Antibody Fv replacements against a cupin domain-containing protein

The target was a cupin domain-containing protein from Actinomycetota.

Target sequence: MRAWHLHEIEMPHGTRSPVVLDSEDSRAVLIGLDPGQELGEHQVRERAWVIVVDGEIEVDSTEGSVAAPTGTLLEFDPTERRTVRSPNGARLLILFAPWPGPGHYPG

Starting Fv, numbered sequentially along each chain: VH: QITLKESGPTLVKPTQTLTLTCTFSGFSLNEVFTIVSWIRQPPGKALEWLASISWDDEKYNNPSLKSRLTVTKDTSKNQVVLTMTNMDPVDTATYYCARSYSDGGGGGYFSVWGQGTLVTVSS VL: DIQMTQSPSSLSTSVGDRVTITCRASQGIGDDLAWYQQKPGKAPKLLIYAADRLQSGVASRFSGSGSGTDFTFTISSLQPEDVATYFCQQYYDAPATFGQGTKLEIK

This is the structural model for those sequences.
């Protein structure tokens, strides 16, 4: 059993540079965003979940737009395009499963 | 502003190994979903994707060339290096590096390109 | 590998004319399709992504449409600076593959 205290993990490479927590059958990463930063429009072949650990985000996707305060869990379908904005800063846990998903070609 | 620039030899002999360096600025390859790719274009021909390396050190090689290609990164220098073994005159092309965000099957579309470097393979 | 077939291979037309270029994929690729412009001696420039989305800073006379296997790129009113070669690219599956290009000239 491994445990992480998500609020307390150091971000040694700064914001938008993830800390990889797990990468076996699934992938779990922790990302910090400063106020005004964003994750630009992207998609992945995996089903993805985003948990707002601290702060808040605004998310645009093909399914619509949502504001997500601390404690929100967002789920994205495979290939759903999304943009994540952080007006006031945020700390996010991102989970992908399965890893790798169908059609993804990891090295 | 995001920029990429290719550097390396412009003339190699058949059978030699080509090493090209992509130096970029305005982003880091530590940033999530960021991908740097190598693409080539023989004179007058279509673009051919060669290899990609991602923010999490995953590497992707074109299957038609996979045994000849090695891609590595040095994130502290903002560099990606392509090594291609056993060069042949048919490998004469302009070589580009380009940046993308993860999209589609893990490679995405190429939003910013380097200026390219022509590599000629001849005796 | 997914083959991308462009048509026509070359086109000569007049300033102000509507230009249409097509791209066909050998299998369904959803909307994972980009269009590039390449001028002689220059790197490709991204114009359209996701089949129909205009890249930031690109003139509104450029547009794209289609999904699945059949895609269309349009210049609504040809300008002198549009003399170039145009390529489609699929990013649905690895390896990423490109059309052979359409060379556009002005009469």
């Amino acid at each position: 059993m491994r445990a992480w205290h998500l609020h307390e993990i150091e971000m040694p490479h700064g914001t938008r540079s993830p800390v990889v927590l797990d990468s076996e059958d699934s992938r779990a990463v922790l990302i910090g965003l400063d106020p005004g930063q964003e994750l630009g429009e992207h998609q992945v072949r995996e089903r993805a979940w985003v948990i707002v650990v601290d702060g808040e985000i605004e998310v645009d996707s093909t399914e619509g737009s949502v504001a997500a305060p601390t404690g929100t869990l967002l789920e994205f379908d495979p290939t759903e395009r999304r943009t994540v904005r952080s007006p006031n800063g945020a700390r996010l846990l991102i989970l992908f499963a399965p890893w790798p998903g169908p059609g993804h070609y990891p090295g | 502003q995001i920029t990429l620039k290719e550097s390396g030899p412009t003339l190699v002999k058949p059978t030699q190994t080509l090493t090209l360096t992509c130096t970029f600025s305005g982003f880091s390859l530590n940033e999530v979903f960021t991908i740097v790719s190598w693409i080539r274009q023989p004179p007058g021909k279509a673009l051919e994707w060669l290899a990609s390396i991602s923010w999490d050190d995953e590497k992707y090689n074109n299957p038609s060339l996979k045994s000849r290609l090695t891609v590595t990164k040095d994130t502290s220098k903002n560099q990606v290096v392509l090594t291609m073994t056993n060069m042949d005159p048919v490998d004469t092309a302009t070589y580009y590096c380009a940046r993308s965000y993860s999209d589609g099957g893990g490679g995405g579309y190429f939003s910013v390109w380097g200026q390219g470097t022509l590599v000629t393979v001849s005796s | 590998d997914i083959q991308m077939t462009q048509s026509p291979s070359s086109l000569s037309t007049s300033v102000g004319d509507r230009v249409t270029i097509t791209c066909r994929a050998s299998q369904g690729i959803g909307d994972d399709l980009a269009w590039y412009q390449q001028k002689p001696g220059k790197a490709p420039k991204l114009l359209i992504y996701a089949a129909d989305r205009l890249q930031s800073g690109v003139a509104s006379r450029f547009s794209g449409s289609g999904s699945g296997t059949d895609f269309t790129f349009t210049i609504s009113s040809l300008q002198p600076e549009d003399v170039a070669t145009y390529f489609c690219q699929q990013y649905y599956d690895a390896p990423a593959t490109f059309g052979q290009g359409t060379k556009l000239e002005i009469k």

All structures and binding outcomes were predicted from modelled interfaces, not measured.

Design 1. VH S102G removed the side chain of a CDR-H3 serine whose backbone hydrogen-bonded to that of target Q43. The design ranked better and became the baseline. The glycine only grazed target H42 and Q43, but VH F33, W49 and E58 gained contacts with target V44, P106 and Y105, respectively. Some contacts were lost, including the salt bridge from VH D103 to target R81. A more flexible loop may have let the surrounding interface settle.

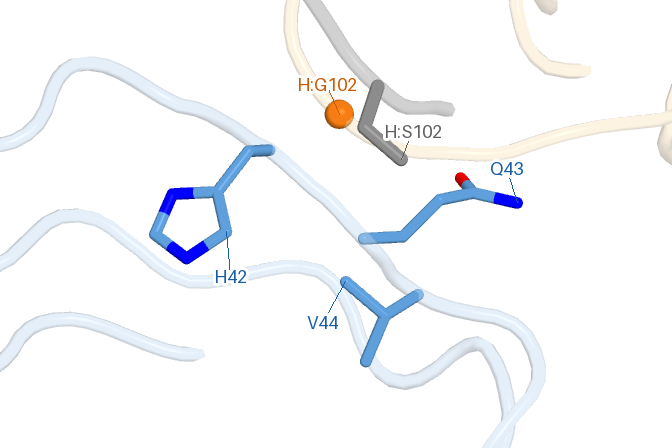
VH S102G is shown with the old side chain in gray, the new residue in orange and target H42, Q43 and V44 in blue. In every panel, a dashed line is a polar contact in that particular model; only those that persist from model to model count as bonds in the text.

Design 2. VH Y101N put a small amide in place of a CDR-H3 ring that lay against target G40, E41 and H42. The replacement was computed to be strongly unfavorable. No reliable pose emerged, so the cause could not be traced to new contacts.

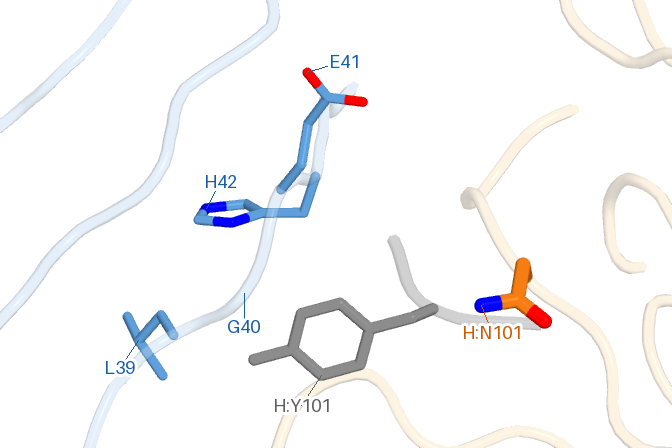
VH Y101N is shown beside target L39, G40, E41 and H42.

Design 3. VH Y101R and G102S altered the CDR-H3 segment along target G40 to Q43, while VL D93R reversed a CDR-L3 charge that had paired with target R45. The modelled interaction got weaker. All three new residues made only marginal contact, and VH D103 lost its backbone hydrogen bond to target Q43. Placing arginine near target R45 plausibly contributed, although this was not tested alone.

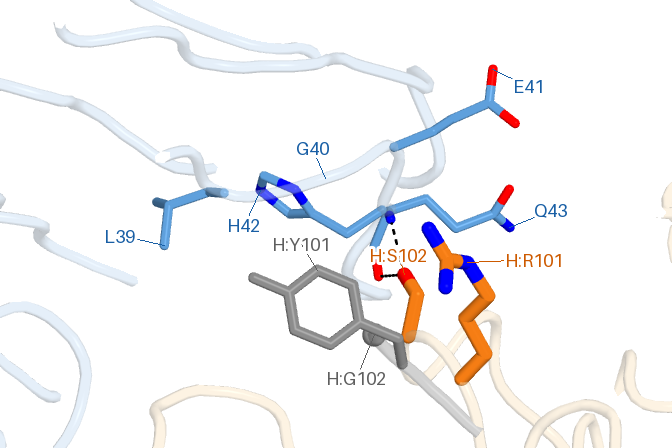
VH Y101R and G102S are shown with target L39 to Q43.

Design 4. VH F33V shortened a CDR-H1 side chain that rested against target H42, V44 and F96. It ranked far worse than the baseline, and the complex could not be modelled with confidence. Since valine is also hydrophobic, the site probably needed the reach or flat face of phenylalanine.

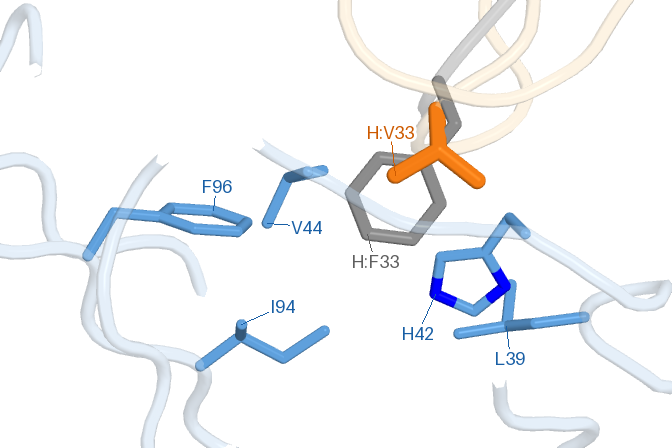
VH F33V is shown among target L39, H42, V44, I94 and F96.

Design 5. VH E31D shortened the CDR-H1 acid paired with target R16, and VH Y101N removed the ring beside target G40 to H42. Together they were computed to be highly unfavorable. The aspartate kept the salt bridge, whereas the asparagine found no stable partner and VH V32 lost its backbone bond to target R16. Given design 2, VH Y101N was the likelier cause.

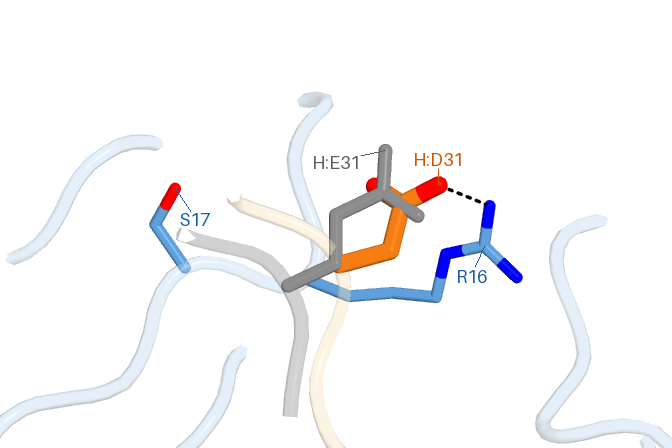
VH E31D is shown beside target R16 and S17.

Design 6. VH W55I replaced the CDR-H2 tryptophan that covered target P18 and V29. The modelled interaction became much weaker, with no dependable pose. A branched aliphatic side chain presumably could not cover this nonpolar patch as the broad indole had.

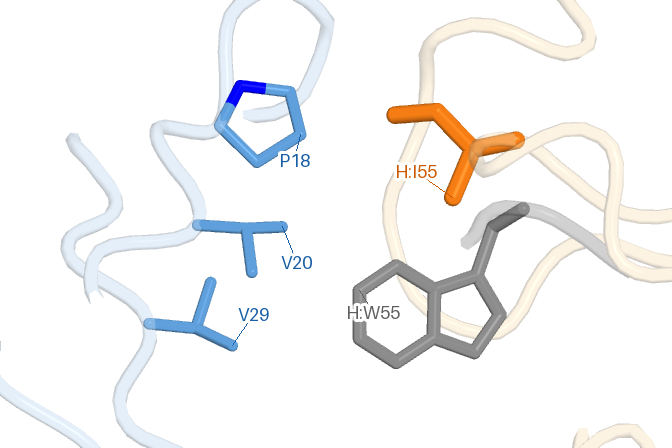
VH W55I is shown with target P18, V20 and V29.

Design 7. VH N30Q and F33N in CDR-H1 were combined with VL A94F in CDR-L3. VH N30 had brushed target H13 and R16 to P18, VH F33 had contacted target H42, V44 and F96, and VL A94 had rested on target P106. The design ranked far worse, and its placement was uncertain. Loss of the VH F33 ring was a plausible cause, in line with design 4, but the effects could not be separated.

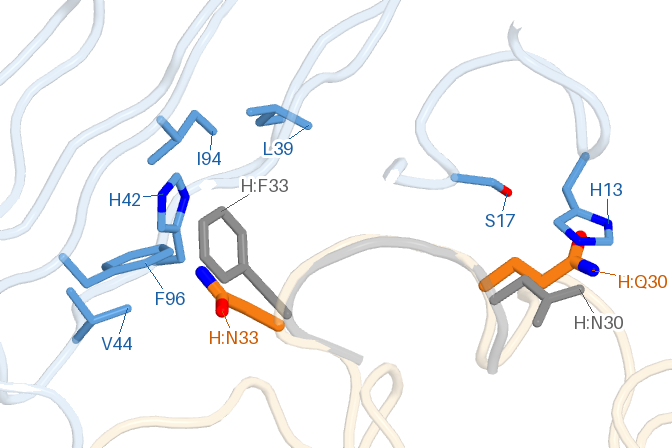
VH F33N and N30Q are overlaid on the baseline pose near target H13, S17, H42, V44 and F96.

Design 8. VH Y101R and G102S, facing target G40 to Q43, were joined by VH S111G at a CDR-H3 position without lasting target contact. The combination was computed to be strongly unfavorable. The arginine only skimmed target H42, and the serine target Q43. Contacts formed elsewhere, but the salt bridge between VL D93 and target R45 disappeared. As in design 3, losing this bridge together with the ring contacts may have mattered.

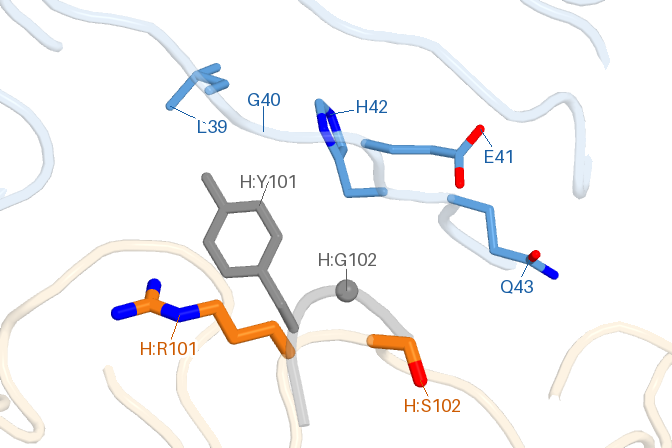
VH Y101R and G102S are shown alongside target L39 to Q43.

Design 9. VH I35S, Y101P and D103L were made together. VH I35 in CDR-H1 had no regular target partner, VH Y101 lay along target G40 to H42, and VH D103 bonded to the backbone of target Q43 and leaned on target R45. The modelled interaction got much weaker. The leucine met target Q43 and V44, but neither serine nor proline engaged the target. Proline may have constrained CDR-H3, and leucine removed an acid beside a target arginine.

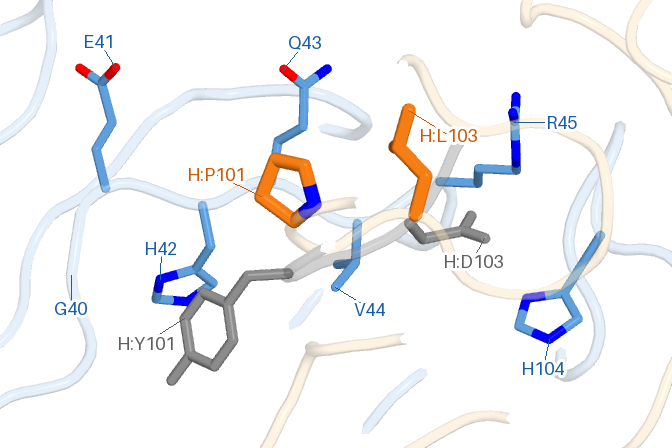
VH D103L and Y101P are shown with target G40 to R45 and H104.

Design 10. VH Y101K exchanged the ring on target G40 to H42 for a long, positively charged side chain. The ranking was essentially unchanged, and the baseline was kept. The lysine held no steady contact, while VH W55 reached target V20 and the backbone bond of VH V32 moved from target R16 to T15. The ring was therefore not indispensable, though the contacts did not explain why lysine was tolerated and asparagine was not.

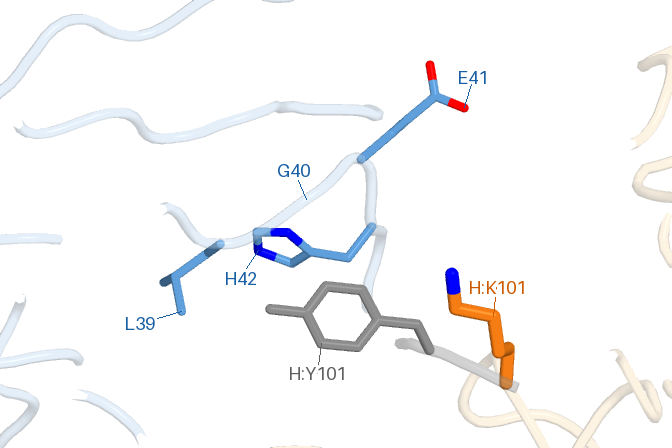
VH Y101K is shown beside target L39 to H42.

Design 11. VH V32Y and F33D changed adjacent CDR-H1 residues. The valine had bonded to the backbone of target R16 and touched target P18 and I31, and the phenylalanine had met target H42, V44 and F96. The pair ranked far worse and yielded no trustworthy pose. Crowding by tyrosine or a charge in largely nonpolar surroundings could each have been responsible.

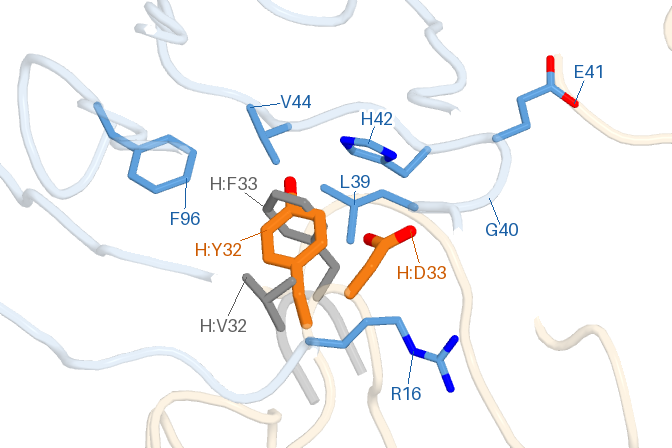
VH V32Y and F33D are overlaid on the baseline pose near target R16, L39 to H42, V44 and F96.

Design 12. VH Y101H placed a smaller, polar ring at the position contacting target G40 to H42, and VH G102S restored serine where glycine had grazed target H42 and Q43. This was computed to be very unfavorable. The pose was unresolved, but undoing the gain of design 1 probably accounted for part of the decline.

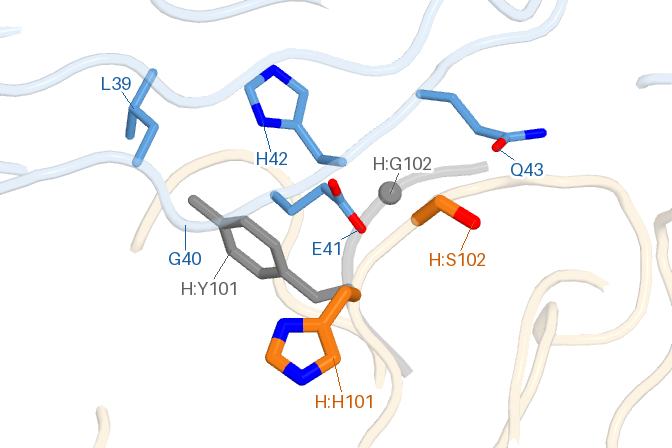
VH Y101H and G102S are shown with target L39 to Q43.

Design 13. VH V32G removed the side chain touching target P18 and I31, and VL P95T replaced a CDR-L3 proline in light contact with target P106. The modelled interaction weakened greatly. The pose shifted, leaving the glycine just touching target I31 and L39 and the threonine just touching target P106 and G107. VH E31 lost its salt bridge to target R16, and VH W55 came off target P18. The valine may have helped to position the Fv, although neither replacement was isolated.

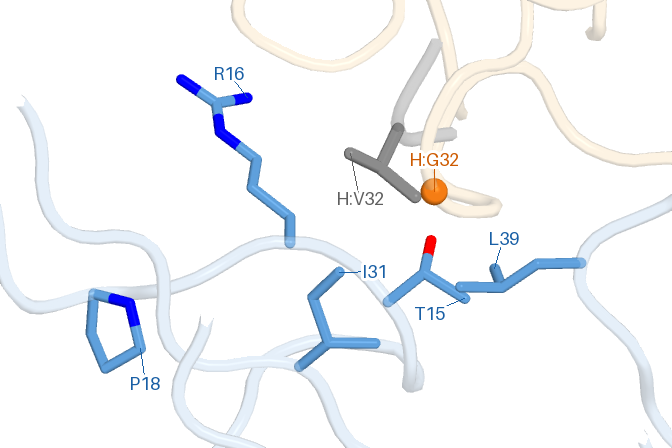
VH V32G is shown among target T15, R16, P18, I31 and L39.

Design 14. VH F33N removed the ring against target H42, V44 and F96, while VH G104N changed a CDR-H3 residue with no persistent target contact. The design ranked far worse and could not be placed reliably. This again suggested a need for the CDR-H1 phenylalanine, without excluding a cost from the lost glycine.

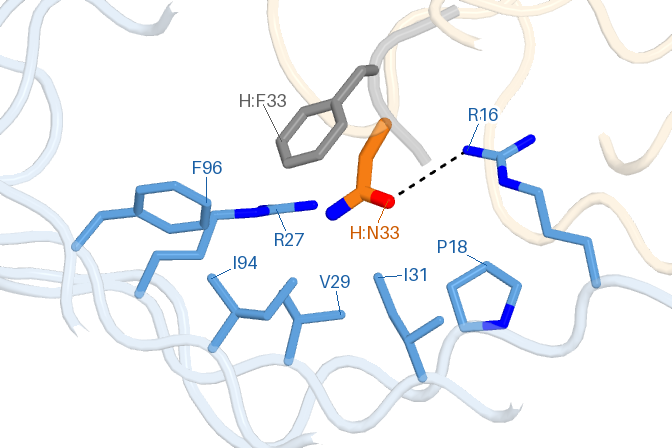
VH F33N is shown with target R16, P18, R27, V29, I31, I94 and F96.

Design 15. VH N61P in CDR-H2 and VL P95K changed two residues that brushed target P106, and VH Y101W enlarged the ring on target G40 to H42. The set was computed to be favorable, and all three entered the baseline. The tryptophan lay against target L39 and G40, while the proline and lysine stayed peripheral. VH Y60 gained a hydrogen bond and packing with target H104, and VH P63 reached target G107, although VH E58 lost its salt bridge to target R27 and VH D103 its backbone bond to target Q43. A better fit around the target's C-terminal loop may have outweighed the losses, but no single replacement could be credited.

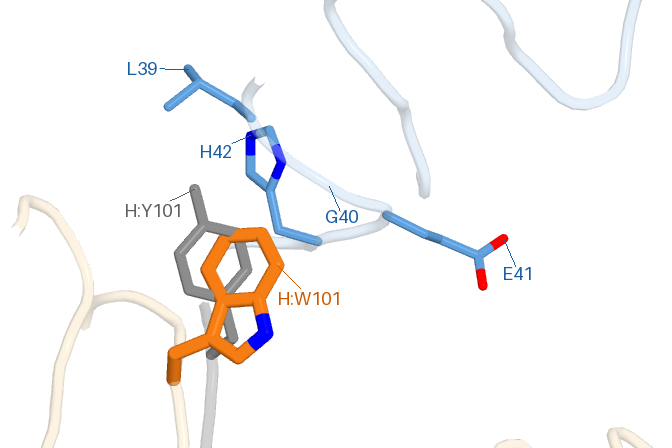
VH Y101W is shown beside target L39 to H42.

Design 16. VH W101Y returned tyrosine to the position touching target L39 and G40. VL R53N removed a CDR-L2 arginine that paired with target E41 but also sat close to target R81. The modelled interaction got stronger, and both replacements were carried forward. The tyrosine contacted target G40 and H42 and hydrogen-bonded to the backbone of the former, while the asparagine only grazed target R81. VH D103 regained its backbone bond to target Q43, though VL D32 lost its salt bridge to target R81. Reduced charge repulsion and the added hydrogen bonds could both have helped.

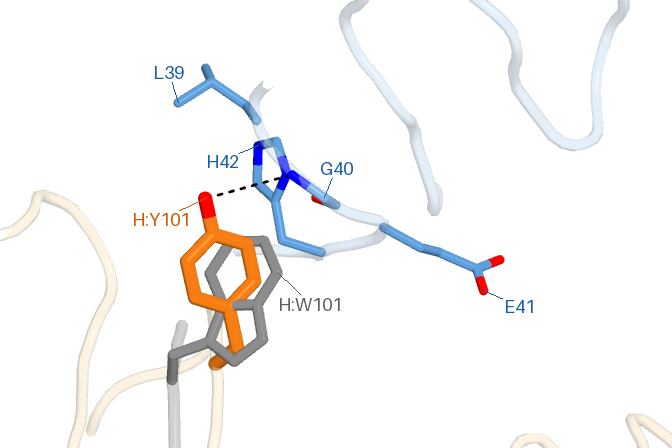
VH W101Y is shown with target L39 to H42.

Design 17. VH Y101N removed the ring on target G40 and H42. In CDR-L3, VL Y92K changed a residue whose backbone bonded to target R45, and VL K95P restored proline beside target P106. The design ranked far worse than the baseline. The lysine kept the backbone bond, but asparagine and proline made no stable contact. New salt bridges to target R45 and R81 evidently did not offset the losses, which included the VH D103 bond to target Q43. VH Y101N, unfavorable on its own, was a likely contributor.

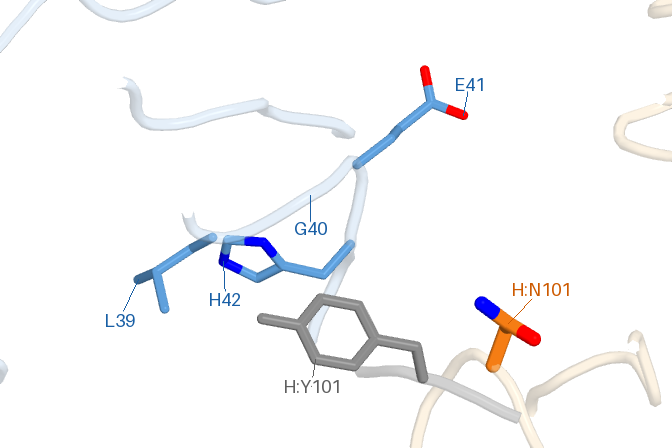
VH Y101N is shown alongside target L39 to H42.

Design 16 was the best overall and ranked far better than the start, with a confidently predicted interface. It carried VH N61P and S102G and VL R53N and P95K.

Final sequence: VH: QITLKESGPTLVKPTQTLTLTCTFSGFSLNEVFTIVSWIRQPPGKALEWLASISWDDEKYPNPSLKSRLTVTKDTSKNQVVLTMTNMDPVDTATYYCARSYGDGGGGGYFSVWGQGTLVTVSS VL: DIQMTQSPSSLSTSVGDRVTITCRASQGIGDDLAWYQQKPGKAPKLLIYAADNLQSGVASRFSGSGSGTDFTFTISSLQPEDVATYFCQQYYDAKATFGQGTKLEIK

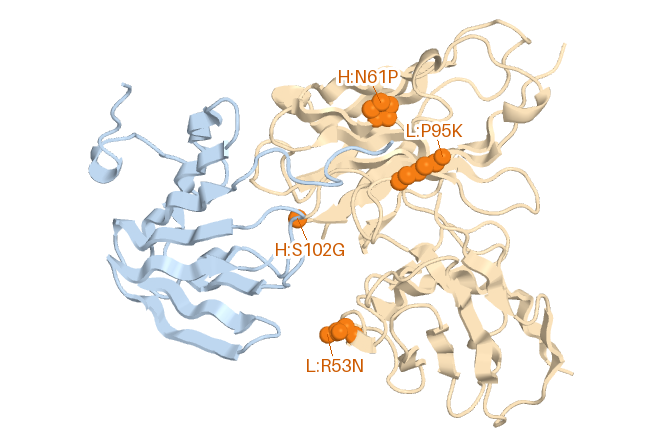
The final complex is shown with the target in pale blue, the binder in pale orange and the side chains that differ from the start as orange spheres.

The predictions favored large aromatic side chains on the target's nonpolar surface: VH F33 against target H42 and F96, and VH W55 across target P18, V20 and V29, with the compact VH V32 beside target I31. In CDR-H3 they favored glycine at VH 102. At VH 101, tyrosine offered packing and a hydrogen bond to target G40, although lysine was tolerated and tryptophan appeared in an improved design.

In the best model, acidic VH D56, VH D103 and VL D31 paired with target R27, R45 and R81, respectively, and VL 53 was neutral. VH W49, Y60 and P63 and VL A94 held the target loop from H104 to G107, while the CDR-L3 backbone bonded to target R45. The predictions argued most clearly against shrinking VH F33 or W55 and against asparagine at VH 101. Less directly, from combined replacements, they disfavored glycine or tyrosine at VH 32 and arginine facing target R45 or R81.